Design review of an antibody Fv against Desulfovibrio acyl carrier protein

The binder covers a short helix of Desulfovibrio acyl carrier protein and the surface around it, where exposed methionines lie between acidic side chains and arginines. Nothing here has been tested at the bench: the structures and all effects on binding are a model's predictions.

Target sequence: MSVDIKALQQALKDAGIAPANGGEWLADVPLLRQGLDSIDFPAFIALLEDRFKVSISDAEMMRLRTLNDFAAFLDGKAG

Starting design: VH: EVQLVESGGGLVQPGGSLKLSCAASGFDDDDYIIHWVRQASGKGLEWVGRIMPKFLGYATAYAASMRGRLTISRDDSKNTAFLQMNSLKSDDTAMYYCVITDEDFKQQWGQGTLVTVSS VL: DIVMTQSPLSLSVTPGEPASISCRSSQSLVLGDGKSDLEWYLQKPGQSPQPLIYLASNRDSGVPDRFSGSGSGTDFTLKIIRVEAEDAGTYYCMQGTKTPKTFGQGTRLEIK

Predicted structure:
């Protein structure tokens, strides 16, 4: 099952997290550079863990900088 | 070669404060997680908390028993992490280790610094 | 918090014989990629813990091949094929899958 960027953008909206530019979250830009802060990051991770029924370790988060990174990571889980 | 050196341990009175340092060297970049782990004499290991690298917003997490009394910070220009401990109690007496985890789940441990909380 | 339970808590082994240490978690340690973030450490007296195994089965740098880790999900095992005198110490497992990270209570390995 392929994880859709729209689903990840919706997860950010569901967590109440908006990008600094006021528009949509860009898929290839690091989330930190788009306004995701240290308070919002754990909330986003917790939502993804619940929605996709996965655990995301601190070390795994080290590889997850963009929405495309998250999508690829979650698709790898489908194995 | 990667090395971690903790410092700043010592004797403090209950209710006091102490700031520990962890100096890191030999890393290619600052993209690593820094953890603190402690061990009371003759006891097991206890994770205390961690701080994420800059690209993850320096996000911190703490063990429930330590929440509200600790602050973990890092200064990447000095390759140094800090553990600020406040309101110390006698059961905080332990060896405190700095631990680094990279994106490949590999770890490096320091030698530890001893904190003794006693009146 | 995920509880990590080790068994046995103490083990006495004749040099050259095998040793086996079990670690069980109260919740699954499986990560998003299907691997389990279970680590093993050896702490010799007066020393800091030394990493042995990461991701349940990968030996850390410099760890002899007589050490092997196995298991997935909730049940994990560390095996030493032929114990040597230098293997004495306390072995800990740790899970890194969920915050807070938690350790097993330790297994003391003594050499007869």
């Amino acid at each position: 099952m392929s994880v859709d960027i729209k689903a990840l953008q919706q997860a950010l909206k569901d967590a109440g997290i908006a990008p600094a530019n006021g528009g949509e979250w860009l898929a290839d830009v690091p989330l930190l550079r788009q306004g995701l802060d240290s308070i919002d990051f754990p909330a986003f991770i917790a939502l993804l863990e619940d929605r996709f029924k996965v655990s995301i370790s601190d070390a795994e988060m080290m590889r997850l900088r963009t929405l495309n990174d998250f999508a690829a990571f979650l698709d790898g889980k489908a194995g | 070669e990667v090395q971690l050196v903790e410092s700043g341990g010592g004797l403090v009175q209950p209710g006091g404060s102490l700031k520990l340092s962890c100096a890191a060297s030999g890393f290619d970049d600052d993209d690593y997680i820094i953890h603190w782990v402690r061990q009371a004499s003759g006891k097991g290991l206890e994770w205390v908390g961690r701080i994420m690298p800059k690209f993850l917003g320096y996000a911190t997490a703490y063990a429930a028993s330590m929440r509200g009394r600790l602050t973990i910070s890092r200064d990447d220009s000095k390759n140094t992490a800090f553990l600020q401990m406040n309101s110390l109690k006698s059961d905080d007496t332990a060896m405190y280790y700095c631990v680094i985890t990279d994106e490949d789940f590999k770890q490096q441990w320091g030698q530890g610094t001893l904190v003794t909380v006693s009146s | 918090d995920i509880v990590m339970t080790q068994s046995p808590l103490s083990l006495s082994v004749t040099p050259g014989e095998p040793a086996s240490i079990s670690c069980r978690s109260s919740q699954s340690l499986v990560l998003g990629d299907g691997k389990s973030d279970l680590e093993w450490y050896l702490q010799k007296p007066g020393q800091s813990p030394q990493p042995l195994i990461y991701l349940a089965s990968n030996r850390d740098s410099g760890v002899p091949d007589r050490f092997s880790g196995s298991g997935s999900g909730t049940d994990f095992t560390l095996k030493i094929i032929r114990v040597e005198a230098e293997d004495a110490g306390t072995y800990y497992c740790m899970q890194g899958t969920k915050t807070p990270k938690t350790f097993g209570q330790g297994t003391r390995l003594e050499i007869k």

Numbering runs sequentially along each chain rather than by an antibody scheme. Binder residues are labelled heavy or light, and unlabelled residues belong to the target.

At the start, heavy CDR-H2 lies against Phe41, Met61 and Met62. Heavy Arg50 and light Lys101 form salt bridges with Asp58, heavy Asp31 pairs with Arg65, and heavy Asp104 pairs with Arg63. Light CDR-L1 sits by Ser55, Ser57 and Glu60. Each variant is made from, and compared with, the best design so far, called the working design.

1. Mutating heavy phenylalanine 55 to tryptophan leaves predicted binding about the same. This CDR-H2 ring rests on Met62 and Arg65, and the larger indole keeps both contacts while reaching Leu32. Elsewhere, heavy Glu103 loses its hydrogen bond to the Arg63 backbone. There seems to be room for a bigger aromatic but no net reward, and phenylalanine stays.

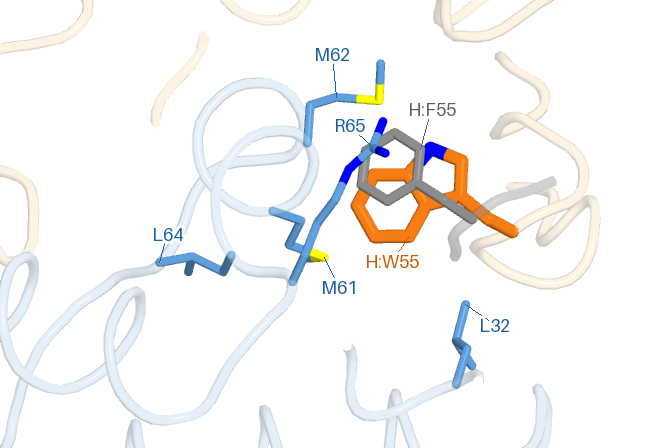
Heavy phenylalanine 55 to tryptophan beside Leu32, Met62 and Arg65, with the old side chain gray, the new one orange and target residues blue. The close-ups each come from a single predicted structure, whose polar contacts are dashed; the description keeps to bonds found in a majority of the models.

2. With light glycine 32 changed to glutamine, the variant is predicted to bind better. The CDR-L1 glycine offers a backbone-to-backbone hydrogen bond with Ser55. Glutamine exchanges this for a backbone hydrogen bond with Glu60 and packs against Phe73 and Lys77. A long, neutral, polar side chain probably suits this spot because it can cover surface while still hydrogen bonding. This becomes the working design.

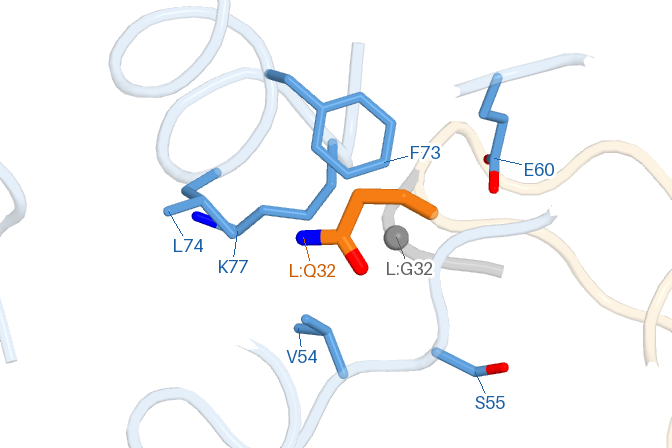
Light glycine 32 to glutamine, with Ser55, Glu60, Phe73 and Lys77.

3. Heavy arginine 50 to tyrosine, heavy aspartate 102 to phenylalanine and light leucine 31 to valine together give a poorer predicted binder. Heavy Tyr50 still touches Asp58 but cannot form the arginine's salt bridge. Heavy Phe102 only grazes Ala59 and Met62 from a position that had no steady contact, and light Val31 meets Glu60 as leucine does. The lost charge pair is a plausible cause, though it is not isolated, and none of the mutations is kept.

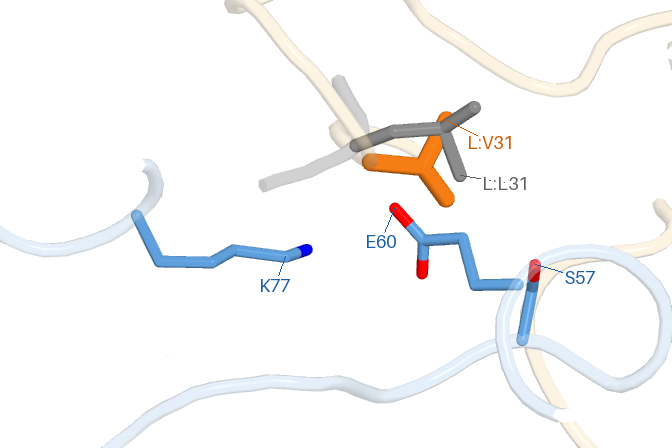
Light leucine 31 to valine, near Ser57, Glu60 and Lys77.

4. Heavy glycine 57 to tyrosine is predicted to improve binding greatly. Glycine at this CDR-H2 position scarcely reaches Ser38. The tyrosine lies against Leu32, Leu36, Asp37, Ser38 and Phe41, and hydrogen bonds to the backbone of Leu36. The gain likely comes from a rigid ring covering a partly hydrophobic patch that was almost unused, with the loop backbone supplying a polar partner. The mutation is carried forward.

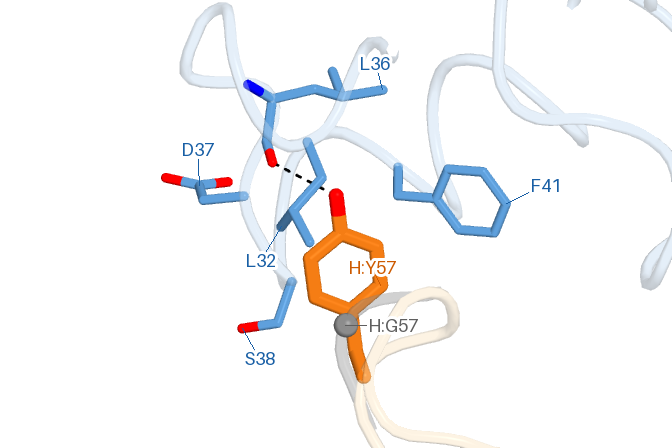
Heavy glycine 57 to tyrosine among Leu32, Leu36, Asp37, Ser38 and Phe41.

5. Changing light aspartate 33 to asparagine has no clear predicted effect. Aspartate only brushes Glu60, Gly76 and Ala78, and asparagine is similarly distant from Glu60 and Gly76. Light Lys98 also loses a hydrogen bond to Ser55. Removing a negative charge near Glu60 might be expected to help, but the position seems too peripheral for it to matter. The working design is unchanged.

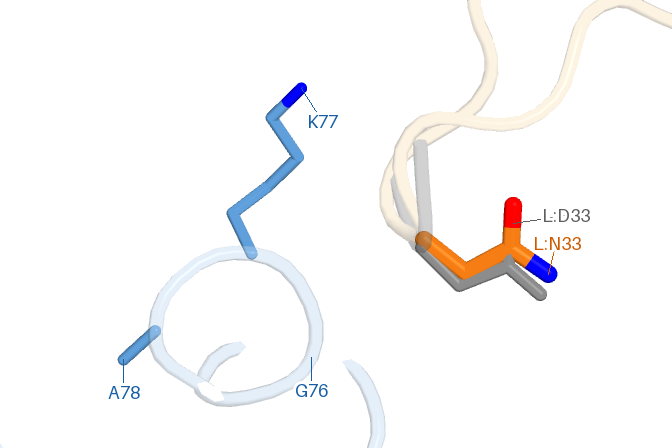
Light aspartate 33 to asparagine, next to Gly76, Lys77 and Ala78.

6. A variant combining heavy leucine 56 to phenylalanine, light glutamine 32 to valine and light aspartate 33 to glycine is predicted to bind much more weakly. Heavy Phe56 keeps Phe41, Met61 and Met62 and adds Arg65, while light Gly33 remains marginal. Light Val32 packs on Val54, Phe73 and Lys77 but gives up the backbone hydrogen bonds that glutamine now makes with Glu60, Phe73 and Leu74. Heavy Phe55 also leaves Met62, and light Thr99 and light Lys101 lose their polar links to Asp58. Added nonpolar contact apparently fails to cover these losses, although no single mutation can be blamed. The variant is dropped.

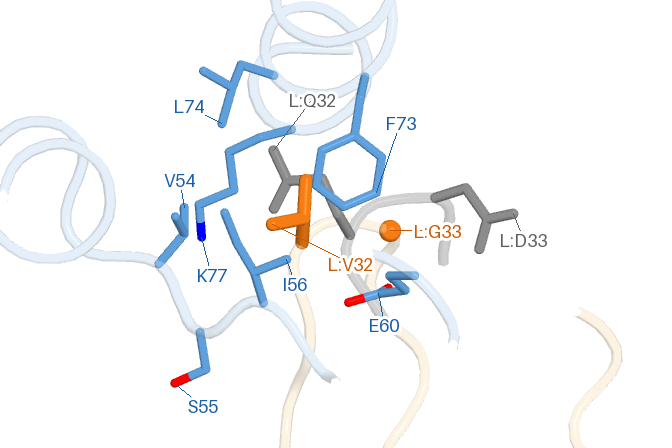
Light glutamine 32 to valine and light aspartate 33 to glycine, with Val54, Glu60, Phe73, Leu74 and Lys77.

7. Heavy glutamate 103 to lysine makes little difference to predicted binding. Both residues hydrogen bond with Arg63 through backbone, which may explain why this CDR-H3 position tolerates a charge reversal beside an arginine. Glutamate is retained.

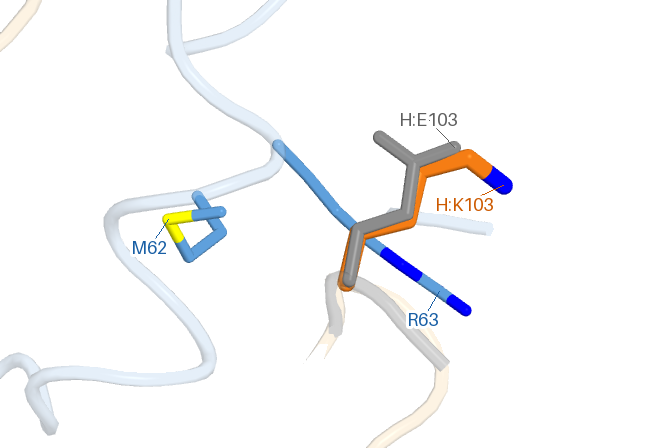
Heavy glutamate 103 to lysine, alongside Met62 and Arg63.

8. For heavy tyrosine 57 to lysine, the predicted effect is strongly negative. Lysine touches only Pro42, abandoning the whole patch under the ring and the hydrogen bond to Leu36. The light chain also loses its links from light Lys98 to Ser55 and from light Lys101 to Asp58. A flexible, charged chain seems a poor substitute for a flat ring, even with Asp37 nearby, so tyrosine stays.

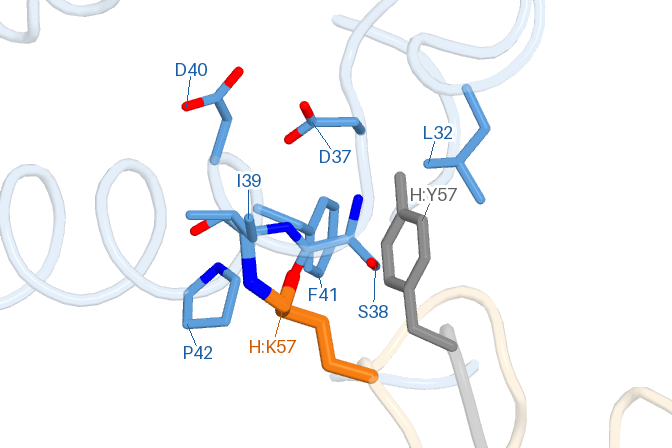
Heavy tyrosine 57 to lysine, with Leu32, Asp37, Ser38, Phe41 and Pro42.

9. Heavy phenylalanine 55 to leucine, heavy tyrosine 57 to serine and heavy phenylalanine 105 to isoleucine make a far poorer predicted binder. Each replaces a ring with something smaller. Heavy Leu55 loses Met62, heavy Ser57 retains only Asp37 and Ser38, and heavy Ile105 keeps Ala59 but not Glu60. The salt bridges from heavy Asp31 to Arg65 and from light Lys101 to Asp58 also go. Thinner packing is the likely problem, though this variant cannot apportion the cost, and it is discarded.

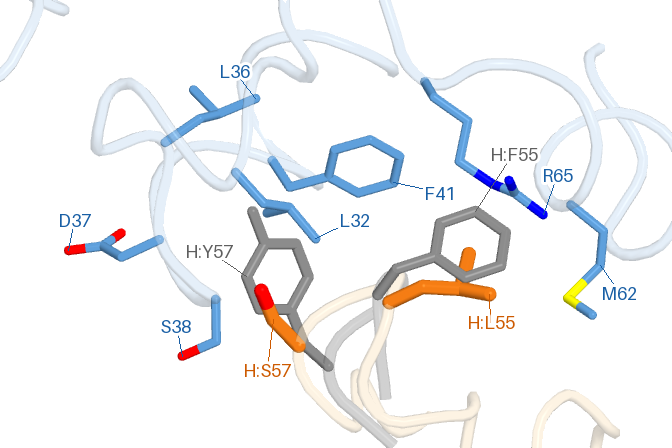
Heavy tyrosine 57 to serine and heavy phenylalanine 55 to leucine, with Leu36, Asp37, Ser38, Phe41, Met62 and Arg65.

10. On its own, heavy phenylalanine 55 to leucine is predicted to impair binding severely. Leucine holds on to Arg65 but not Met62, and the heavy Asp31 salt bridge to Arg65 again disappears. Heavy Glu103 picks up contact with Met62 without rescuing the variant. Since tryptophan is tolerated, the site appears to need a broad aromatic face spanning the methionine and arginine, and hydrophobicity alone is not enough. Phenylalanine is kept.

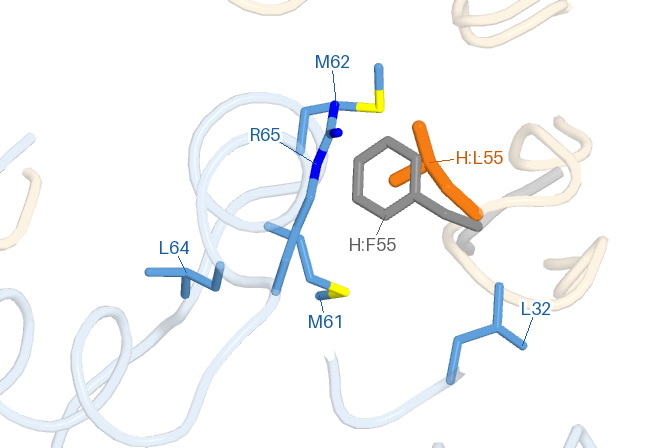
Heavy phenylalanine 55 to leucine, beside Met61, Met62 and Arg65.

11. With heavy isoleucine 33 to valine, light leucine 31 to phenylalanine and light threonine 99 to valine, the variant is predicted to bind much worse. Heavy Val33 in CDR-H1 keeps Met62 but no longer reaches Asp58. Light Phe31 extends from Glu60 onto Ser57 and Ala59, while light Gln32 loses its bond to the Leu74 backbone. Light Val99 lacks the hydroxyl with which threonine bonds to Asp58. The bulkier ring or the less polar setting for Asp58 could be responsible, but the mutations are not separated here. None is adopted.

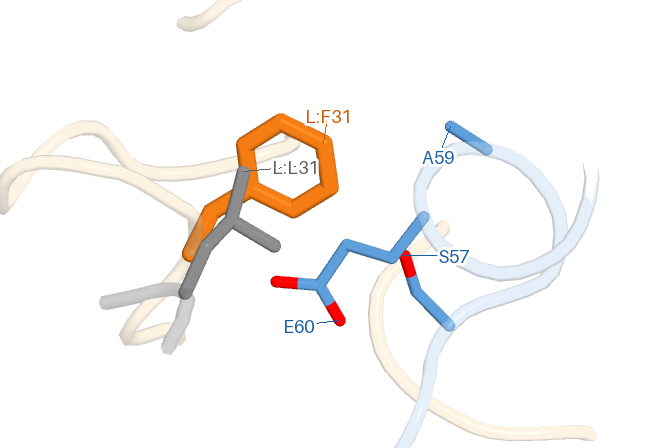
Light leucine 31 to phenylalanine, against Ser57, Ala59 and Glu60.

12. Predicted binding is essentially unchanged by heavy aspartate 104 to glutamine. The CDR-H3 salt bridge with Arg63 gives way to a glancing contact. That pair evidently contributes little, perhaps because water competes for both charges. The working design keeps aspartate.

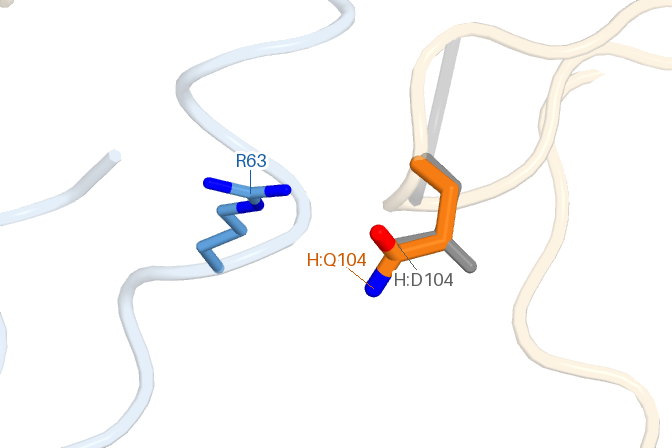
Heavy aspartate 104 to glutamine, opposite Arg63.

13. Heavy phenylalanine 55 to tyrosine, heavy phenylalanine 105 to valine and light lysine 98 to histidine have a negative predicted effect. Heavy Tyr55 preserves the ring contacts and adds a hydrogen bond to the Met62 backbone, but heavy Pro53 comes away from Met62. Heavy Val105 loses Glu60 and hardly meets Ala59, light His98 no longer bonds to Ser55, and light Thr99 releases Asp58. The losses may simply outweigh the new bond, and the set is not carried forward.

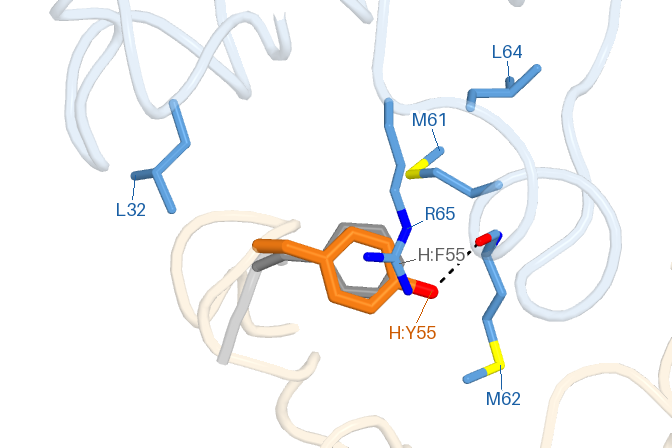
Heavy phenylalanine 55 to tyrosine, near Leu32, Met62 and Arg65.

14. The combination of heavy aspartate 31 to glutamate, heavy phenylalanine 55 to tyrosine and light leucine 31 to isoleucine is predicted to bind more weakly. Heavy Glu31 keeps the Arg65 salt bridge, light Ile31 stays on Glu60, and heavy Tyr55 again bonds to the Met62 backbone. Heavy Tyr57 gains a bond to the Leu32 backbone, while light Lys101 loses its salt bridge to Asp58. Heavy Pro53 leaves Met62 in both variants carrying heavy Tyr55, hinting that the hydroxyl shifts the loop, but tyrosine is never tested alone. The working design stands.

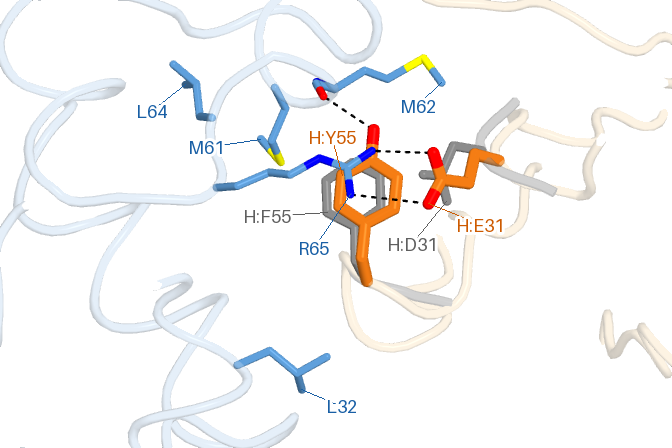
Heavy phenylalanine 55 to tyrosine and heavy aspartate 31 to glutamate, with Met62 and Arg65.

15. Heavy isoleucine 33 to valine, heavy glutamate 103 to lysine and light threonine 97 to lysine yield a better predicted binder. Heavy Val33 keeps Met62 and gives up Asp58. Heavy Lys103 retains the backbone hydrogen bond with Arg63 despite bringing like charges close. Light Lys97 in CDR-L3 skims Ser55 and Ser57, where threonine skims only Ser57, and light Lys98 and light Thr99 lose their hydrogen bonds to Ser55 and Asp58. These contacts do not explain the gain. Added positive charge could suit the acidic surroundings, but heavy Lys103 alone makes no clear difference. All three mutations are kept.

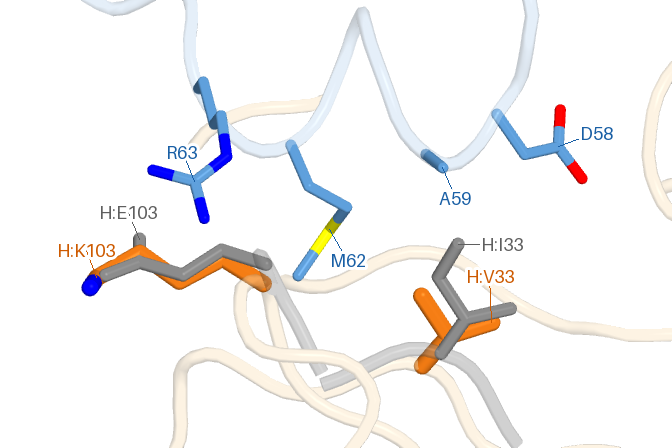
Heavy glutamate 103 to lysine and heavy isoleucine 33 to valine, with Asp58, Ala59, Met62 and Arg63.

Variant 15 is the best design overall, predicted to bind far better than the start and with a confidently modelled interface. It carries heavy Val33, heavy Tyr57, heavy Lys103, light Gln32 and light Lys97.

Final design: VH: EVQLVESGGGLVQPGGSLKLSCAASGFDDDDYVIHWVRQASGKGLEWVGRIMPKFLYYATAYAASMRGRLTISRDDSKNTAFLQMNSLKSDDTAMYYCVITDKDFKQQWGQGTLVTVSS VL: DIVMTQSPLSLSVTPGEPASISCRSSQSLVLQDGKSDLEWYLQKPGQSPQPLIYLASNRDSGVPDRFSGSGSGTDFTLKIIRVEAEDAGTYYCMQGKKTPKTFGQGTRLEIK

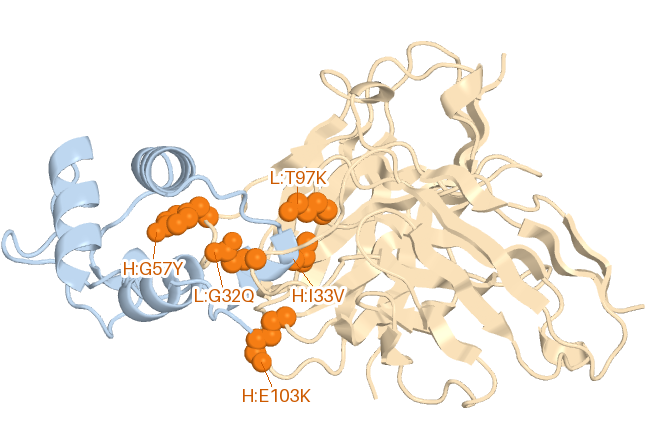
The whole final complex, with the target pale blue, the binder pale orange and side chains that differ from the start as orange spheres.

Against this target, the predictions favor an interface built on heavy CDR-H2. Heavy position 57 wants a tyrosine covering Leu32, Phe41 and the loop from Leu36 to Ser38, and heavy position 55 wants phenylalanine or tryptophan across Met62 and Arg65. Heavy Met52, heavy Pro53 and heavy Leu56 supply the neighbouring hydrophobic cover. On the light chain, position 32 does well with glutamine, which can hydrogen bond to backbone while packing on Phe73.

The predictions also favor keeping heavy Arg50 and light Lys101 paired with Asp58, and heavy Asp31 with Arg65, although that evidence comes from variants in which other things change too. Charge appears to matter little at heavy positions 103 and 104 or light position 33. The clearest things to avoid are leucine at heavy 55 and glycine or lysine at heavy 57. Shrinking heavy Phe105 and adding a hydroxyl at heavy 55 deserve caution, since each appears only in combinations predicted to bind worse.